# Side-chain swaps in an antibody Fv against a phage tail assembly protein

The binder, an antibody Fv, covered a mostly helical surface of a bacterial phage tail assembly protein, where charged side chains lay among hydrophobic and small polar ones. All structures and outcomes were computational predictions, not experimental measurements.

Target: MEKITLEYPVEIDGQNYGELSMRRPVLRDMLIAEQKGGSDLKKESVTFSNLCEVTPEIIQALDMKDYKKLQAVYSGFLS

Starting Fv: VH: QVQLQQSGPDVVRPGVSVKISCKGSGYTLTLNFRHWVKQSHAKSLEWIGVINPFDDKIKYNQKFKGKAAITVDKSSSTAYLELARLTSEDSAIYYCASKHPVTGSTYWGQGTSVTVSS VL: DIVLTQSPATLSVTPGDSVSLSCRASQTVKGNFHWYQQKSHESPRLLIKYAEILHSGIPSRFSGSGSGTDFTLSINSVETEDFGMYFCQQAQQGSWTFGAGTKLELK

Backbone model:
């Protein structure tokens, strides 16, 4: 698990999210994303919601600066 | 859409260097890993190396250490492959390829022919 | 290092035939395994990613299967545009290895 501190916290249904935690991906995560279809960006966001164990709404509401942090953490798992 | 445009063919003499460019365009290109691949006349594909866009670290195939140097200019989304001390065995088509780190989608440049002749 | 061995080297078929191309790895590949097509004078084209997932825009007559060390690309009812080279690839740990290829040609 890698922690991501949000510079711009997200509030959904009265719940404040100031931090996310991302687990390492496995092949099943890729298969789940492919079942959802859509663009690479859509599949990526679905993957991050599964890895962070949050609803897609939370990922979709992230400031892009914080979204890039998720991308960086994910890329670090593949190094 | 991700598109990769490589520099044109080079005909060079033995012993010199060549630098191949690979300019990318597209929404997620700066987030994609950039790979280089050699295809010799025997049609075999050999991986040269990759640059990680997040930490700028480069991983080389051991065979190409000392032969190849990979660099990137992030402001222009252009990756470069420099090949040193060329011999006839370096004559090949060189491809750049971009790989999306999550989806695994891979996009290839058109290839750059390098011919080493005396 | 992982070595990929493709067989056969050449496969001669008539359009409409169904074929299977084999790729064997010298050690286990944990899902980061892919298939490419390359036609004469063209760049490689991704067909199948992660052993079994059809890449966007690739006809459904192509399919992939296998795990561990044994992988198969299947083409159901070969069409004339399918002739060319087919390469398997592993991408574990961020480094790539390719097989030597199978040439699919008209009988």
């Amino acid at each position: 698990m890698e922690k991501i501190t949000l510079e711009y916290p997200v509030e959904i249904d009265g719940q404040n999210y100031g931090e996310l935690s991302m687990r390492r991906p496995v092949l099943r995560d890729m298969l789940i994303a492919e079942q959802k279809g859509g663009s690479d960006l859509k599949k990526e966001s679905v993957t991050f919601s599964n890895l962070c164990e949050v609803t897609p709404e939370i990922i979709q509401a992230l400031d892009m600066k914080d979204y890039k942090k998720l991308q960086a953490v994910y890329s670090g798992f593949l190094s | 859409q991700v598109q990769l445009q490589q520099s044109g063919p080079d005909v060079v003499r033995p012993g010199v260097s060549v630098k191949i460019s690979c300019k990318g365009s597209g929404y997620t290109l700066t987030l994609n890993f950039r790979h280089w691949v050699k295809q010799s006349h025997a049609k075999s594909l050999e991986w040269i190396g990759v640059i990680n866009p997040f930490d700028d670290k480069i991983k080389y195939n051991q065979k190409f250490k000392g032969k190849a140097a990979i660099t990137v200019d992030k402001s222009s989304s252009t990756a470069y492959l420099e090949l040193a001390r060329l011999t006839s065995e370096d004559s090949a088509i060189y491809y750049c390829a971009s790989k999306h780190p999550v989806t695994g989608s891979t996009y290839w440049g058109q290839g750059t022919s390098v011919t080493v002749s005396s | 290092d992982i070595v990929l061995t493709q067989s056969p080297a050449t496969l001669s078929v008539t359009p409409g035939d169904s074929v299977s191309l084999s790729c064997r790895a010298s050690q286990t590949v944990k899902g980061n395994f892919h298939w490419y097509q390359q036609k004469s004078h063209e760049s490689p084209r991704l067909l199948i990613k992660y052993a079994e997932i059809l890449h966007s825009g690739i006809p459904s007559r192509f399919s992939g299967s296998g795990s561990g060390t044994d992988f198969t690309l299947s083409i159901n009812s070969v069409e004339t545009e399918d002739f060319g080279m087919y390469f398997c690839q592993q991408a574990q740990q961020g480094s790539w290895t390719f097989g030597a290829g199978t040439k699919l040609e008209l009988k």

Binder residues carry the prefix H: (heavy chain) or L: (light chain), and target residues carry none. Numbering is sequential along each chain. Each candidate was made from and compared with the reference, the best design up to that point.

## 1. H:F54W

H:F54W, in CDR-H2, left the calculated result essentially unchanged and was not kept. Tryptophan lay against Gln71, Ala72 and Ser75, as phenylalanine had, so the larger ring apparently fitted without finding new partners. H:Asp55 gained a hydrogen bond to Ser79, to no evident benefit.

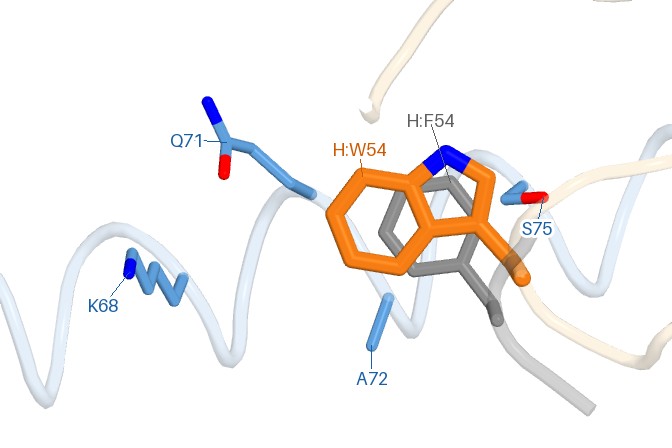
H:F54W beside Lys68, Gln71, Ala72 and Ser75, with the old side chain gray, the new one orange and target residues blue. Here and below, any dashes link polar atoms that lie close in one sampled model; only those that persist from model to model count as bonds in the text.

## 2. H:F54I and L:K49Y

The pair H:F54I and L:K49Y was disfavored by the calculation and dropped. The candidate could not be placed reliably, leaving its contacts unknown. It lacked both the ring that had covered Gln71, Ala72 and Ser75 and the framework lysine's salt bridge to Glu34, and either loss may have mattered.

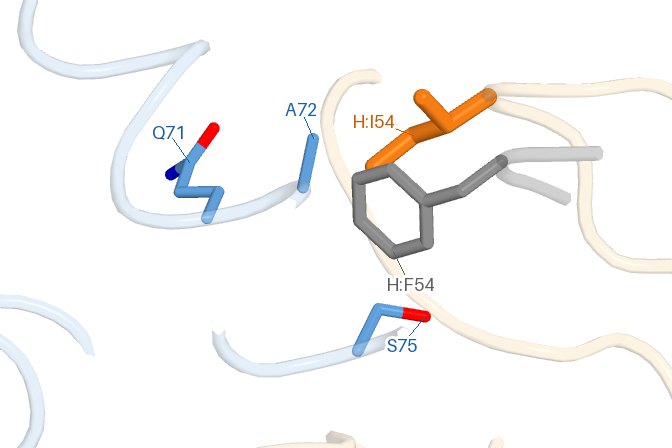
H:F54I with Gln71, Ala72 and Ser75.

## 3. H:D55G

The calculation was indifferent to H:D55G, and the reference stood. Neither residue at this CDR-H2 position held a consistent target contact. Elsewhere, H:Pro101 gained contact with Tyr74 while H:Tyr107 lost its hydrogen bond to Asp40, among other shifts that may have offset one another.

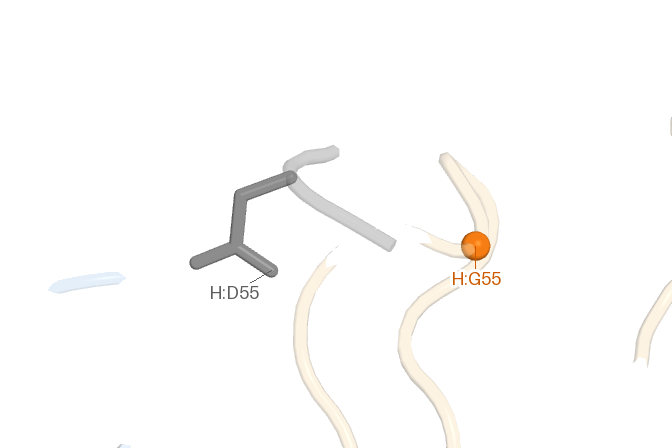
H:D55G, with the old binder overlaid on the new pose and no target residue near enough to draw.

## 4. L:K49M

The framework swap L:K49M was disfavored and discarded, and its binding mode was uncertain. Methionine resembles lysine in shape but cannot form the salt bridge to Glu34. That pairing probably outweighed any repulsion between L:Lys49 and nearby Lys43, consistent with candidate 2, which also lacked the charge.

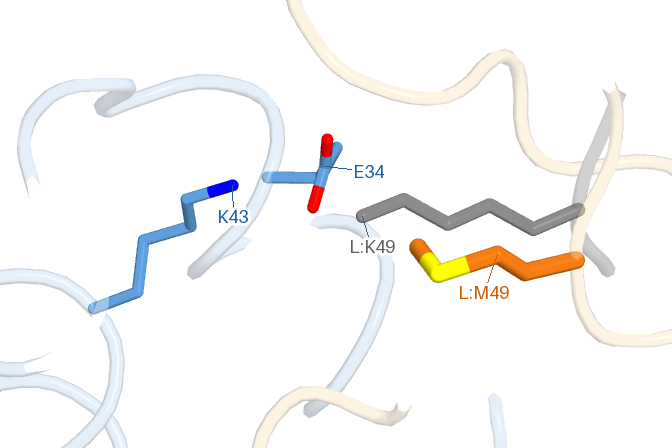
L:K49M with Glu34 and Lys43.

## 5. H:P101L and L:G31N

The calculation favored H:P101L with L:G31N, and this candidate became the reference. In CDR-H3, proline had only grazed Tyr74 and Leu78, whereas leucine settled against Tyr74 and Ser75. In CDR-L1, asparagine brushed Leu27, where glycine had made no lasting contact. Fuller hydrophobic packing plausibly helped, although neither swap was tested alone. H:Ser105 lost its hydrogen bond to Asp40.

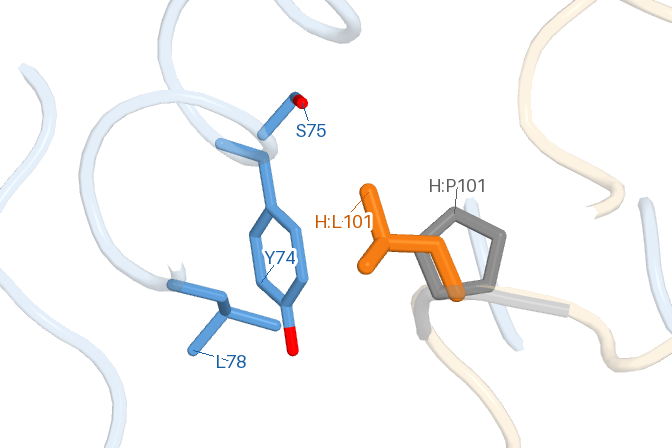
H:P101L with Tyr74, Ser75 and Leu78.

## 6. H:S105N

H:S105N was favored and carried forward. The CDR-H3 serine had been left in marginal contact with Asp40, and asparagine restored a hydrogen bond, probably because its longer side chain brought a donor within reach of the carboxylate. H:Thr30 also gained contact with Leu41, and H:Phe33 replaced H:Phe54 against Ser75.

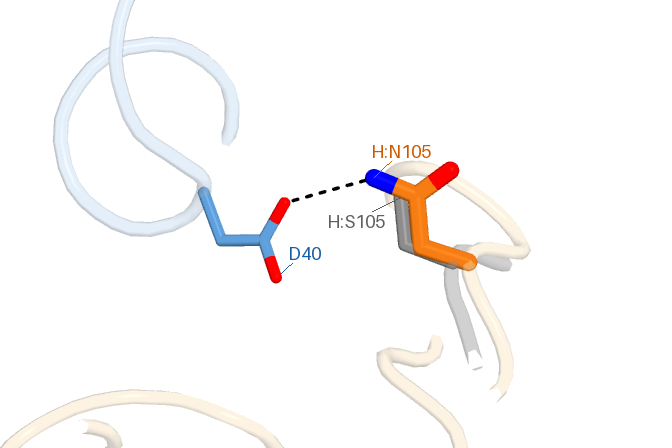
H:S105N with Asp40.

## 7. H:N105M

H:N105M was strongly disfavored, so asparagine was retained. Methionine offered no hydrogen-bond donor and scarcely met Asp40, and L:Lys49 lost its packing against Glu34. The serine, asparagine and methionine results together suggested that this position rewarded a donor able to reach the acid.

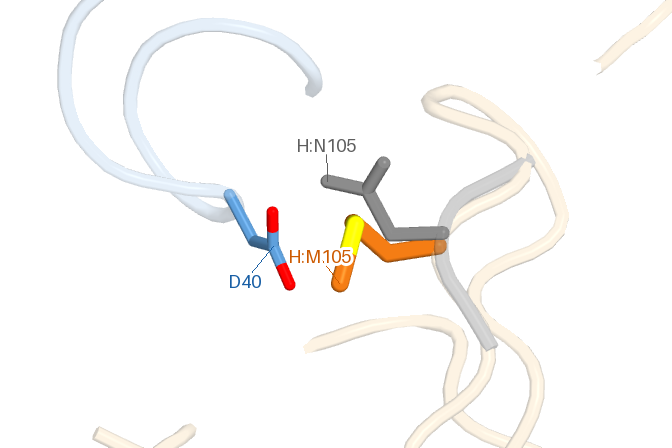
H:N105M with Asp40.

## 8. L:Q93G and L:G94L

L:Q93G with L:G94L, both in CDR-L3, was strongly favored and gave the next reference. L:Gly93 skimmed Leu78 and Ser79, as glutamine had. L:Leu94 rested against the terminal Ser79, whereas glycine had only brushed Leu78. Moving bulk along the loop may have improved the fit, but the contacts did not explain so large a gain, particularly as L:Tyr50 lost its packing with Leu27.

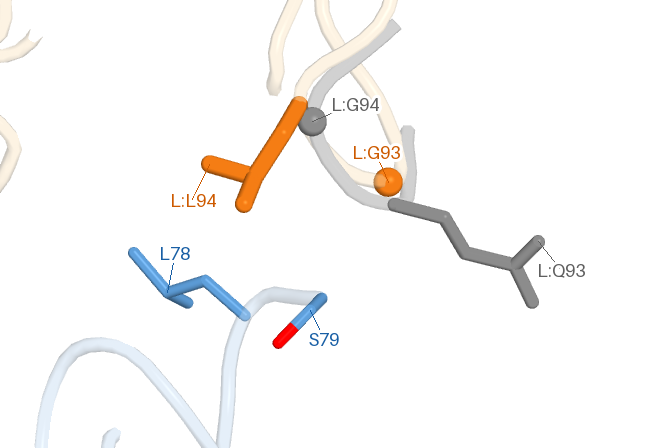
L:Q93G and L:G94L with Leu78 and Ser79.

## 9. H:F33Y and H:Y107H

Combining H:F33Y and H:Y107H was strongly disfavored, and neither was kept. In CDR-H1, tyrosine hydrogen-bonded to Ser75 where phenylalanine had packed, and H:Leu101 lost contact with that serine. In CDR-H3, the shorter histidine did not maintain tyrosine's hydrogen bond to Asp40. The individual costs could not be separated.

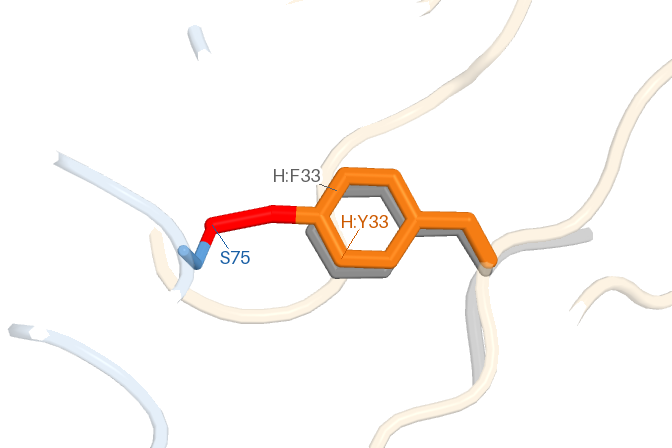
H:F33Y with Ser75.

## 10. H:F54L and H:H100P

The calculation strongly disfavored H:F54L with H:H100P, leaving the reference in place. Leucine preserved the contacts with Gln71 and Ala72. In CDR-H3, proline still met Asp40 but lacked histidine's packing and hydrogen bond with Glu44, and the H:Leu31 backbone also lost its bond to Glu44. Proline may have strained the loop, although loss of the aromatic ring at H:54 could also have contributed.

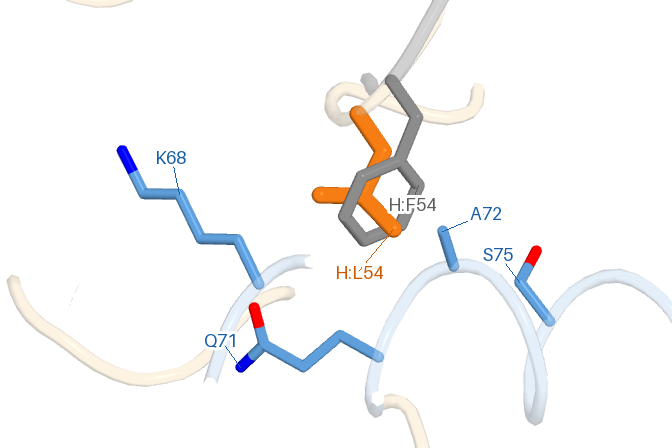
H:F54L with Lys68, Gln71, Ala72 and Ser75.

## 11. H:H100A

H:H100A was neither favored nor disfavored and was not adopted. Like proline, alanine kept the Asp40 contact and gave up Glu44, while H:Leu101 gained Gln71 and H:Val102 gained Phe48. Losing histidine's Glu44 contacts was therefore unlikely to explain candidate 10 by itself.

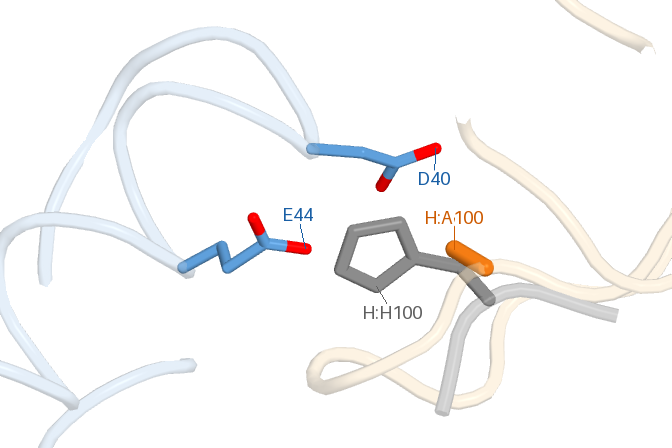
H:H100A with Asp40 and Glu44.

## 12. H:L31P and L:I53V

H:L31P together with L:I53V was disfavored and set aside. The CDR-H1 leucine had lain against Gln71 and Tyr74, with a backbone hydrogen bond to Glu44. Proline, which has no backbone NH, only grazed Gln71, although H:Thr30 formed hydrogen bonds to Glu44 and Gln71. In CDR-L2, the smaller valine kept isoleucine's contact with Glu34 but lost the target's Leu31. Either swap could have been responsible.

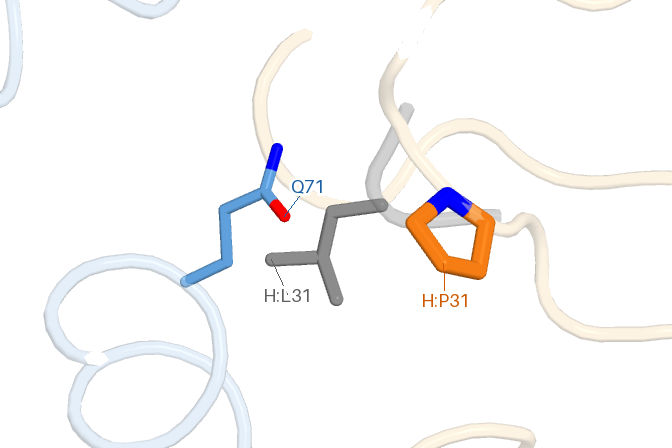
H:L31P with Gln71, the old binder overlaid on the new pose.

## 13. H:L31G

H:L31G made little difference to the calculation, and leucine stayed. Glycine held none of leucine's contacts, but H:Phe33 reached Leu78, H:Leu101 reached Gln71 and H:Val102 reached Phe48, perhaps in compensation. This pointed to proline's rigidity or the shortened L:53 side chain as the likelier cost in candidate 12.

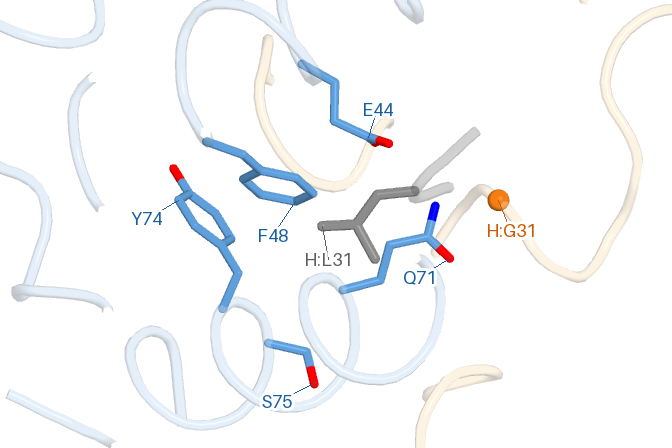
H:L31G with Glu44, Phe48, Gln71, Tyr74 and Ser75.

## 14. H:F33Y and H:T103L

H:F33Y paired with H:T103L was strongly disfavored and was not retained. Tyrosine again exchanged packing for a hydrogen bond to Ser75. In CDR-H3, leucine kept threonine's contacts with Asp40 and Lys43 but could not hydrogen-bond to Asp40, placing a nonpolar group against charged residues. That mismatch may have been costly, though H:F33Y, shared with candidate 9, was also suspect.

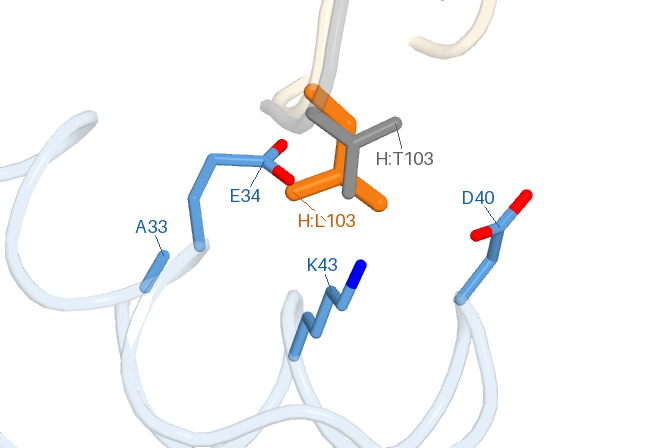
H:T103L with Ala33, Glu34, Asp40 and Lys43.

## 15. H:L31T and H:Y107K

H:L31T with H:Y107K was about neutral in the calculation, and the reference was unchanged. Threonine lost leucine's contacts with Glu44, Gln71 and Tyr74, while neighbors gained the same contacts as in candidate 13. Lysine, despite its complementary charge, did not replace tyrosine's bond to Asp40. That bond thus appeared dispensable, adding indirect suspicion of H:F33Y in candidate 9.

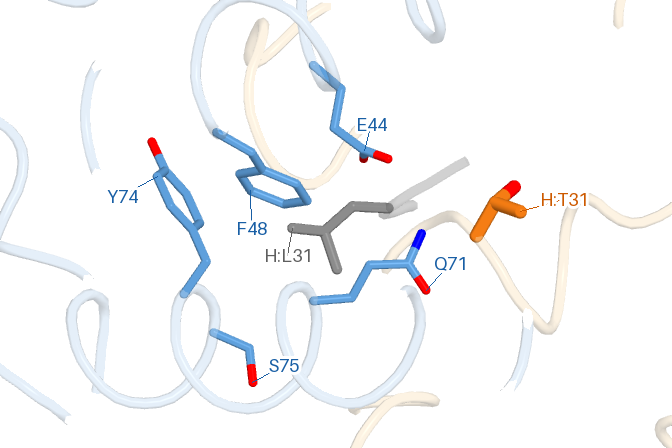
H:L31T with Glu44, Phe48, Gln71, Tyr74 and Ser75.

## The resulting design

Candidate 8 was the best overall, carrying H:P101L, H:S105N, L:G31N, L:Q93G and L:G94L. The calculation strongly favored it over the starting Fv and predicted its interface with confidence.

Final Fv: VH: QVQLQQSGPDVVRPGVSVKISCKGSGYTLTLNFRHWVKQSHAKSLEWIGVINPFDDKIKYNQKFKGKAAITVDKSSSTAYLELARLTSEDSAIYYCASKHLVTGNTYWGQGTSVTVSS VL: DIVLTQSPATLSVTPGDSVSLSCRASQTVKNNFHWYQQKSHESPRLLIKYAEILHSGIPSRFSGSGSGTDFTLSINSVETEDFGMYFCQQAQGLSWTFGAGTKLELK

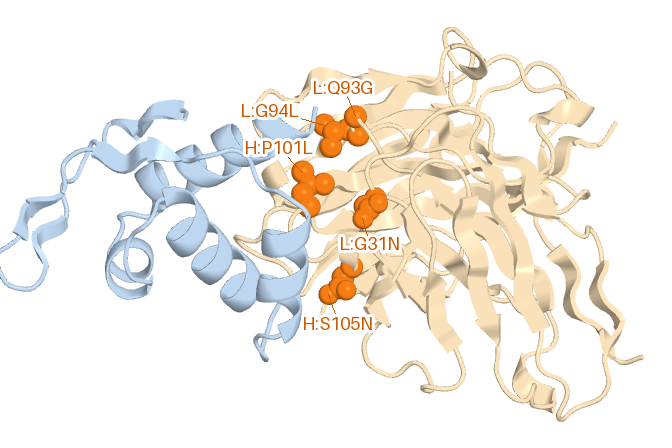
The final complex, with the target pale blue, the binder pale orange and side chains differing from the start as orange spheres.

## What the predictions favored at this surface

The predictions favored hydrogen-bond donors around Asp40, most clearly H:Asn105 and probably H:Thr103, and a positive charge at L:49 facing Glu34. Near Tyr74, Ser75, Leu78 and Ser79, they favored designs with hydrophobic bulk, supplied by H:Phe33, H:Leu101 and L:Leu94, the last alongside L:Gly93. Either phenylalanine or tryptophan suited H:54, over Gln71 and Ala72. H:31, H:55, H:100 and H:107 tolerated some substitutions.

The swaps that the predictions most clearly advised against put methionine in place of H:Asn105 or L:Lys49, the polar partners of Asp40 and Glu34. Tyrosine at H:33, leucine at H:103, proline at H:31 or H:100, valine at L:53 and aliphatic residues at H:54 appeared only in disfavored pairs, so they warranted caution without individual blame.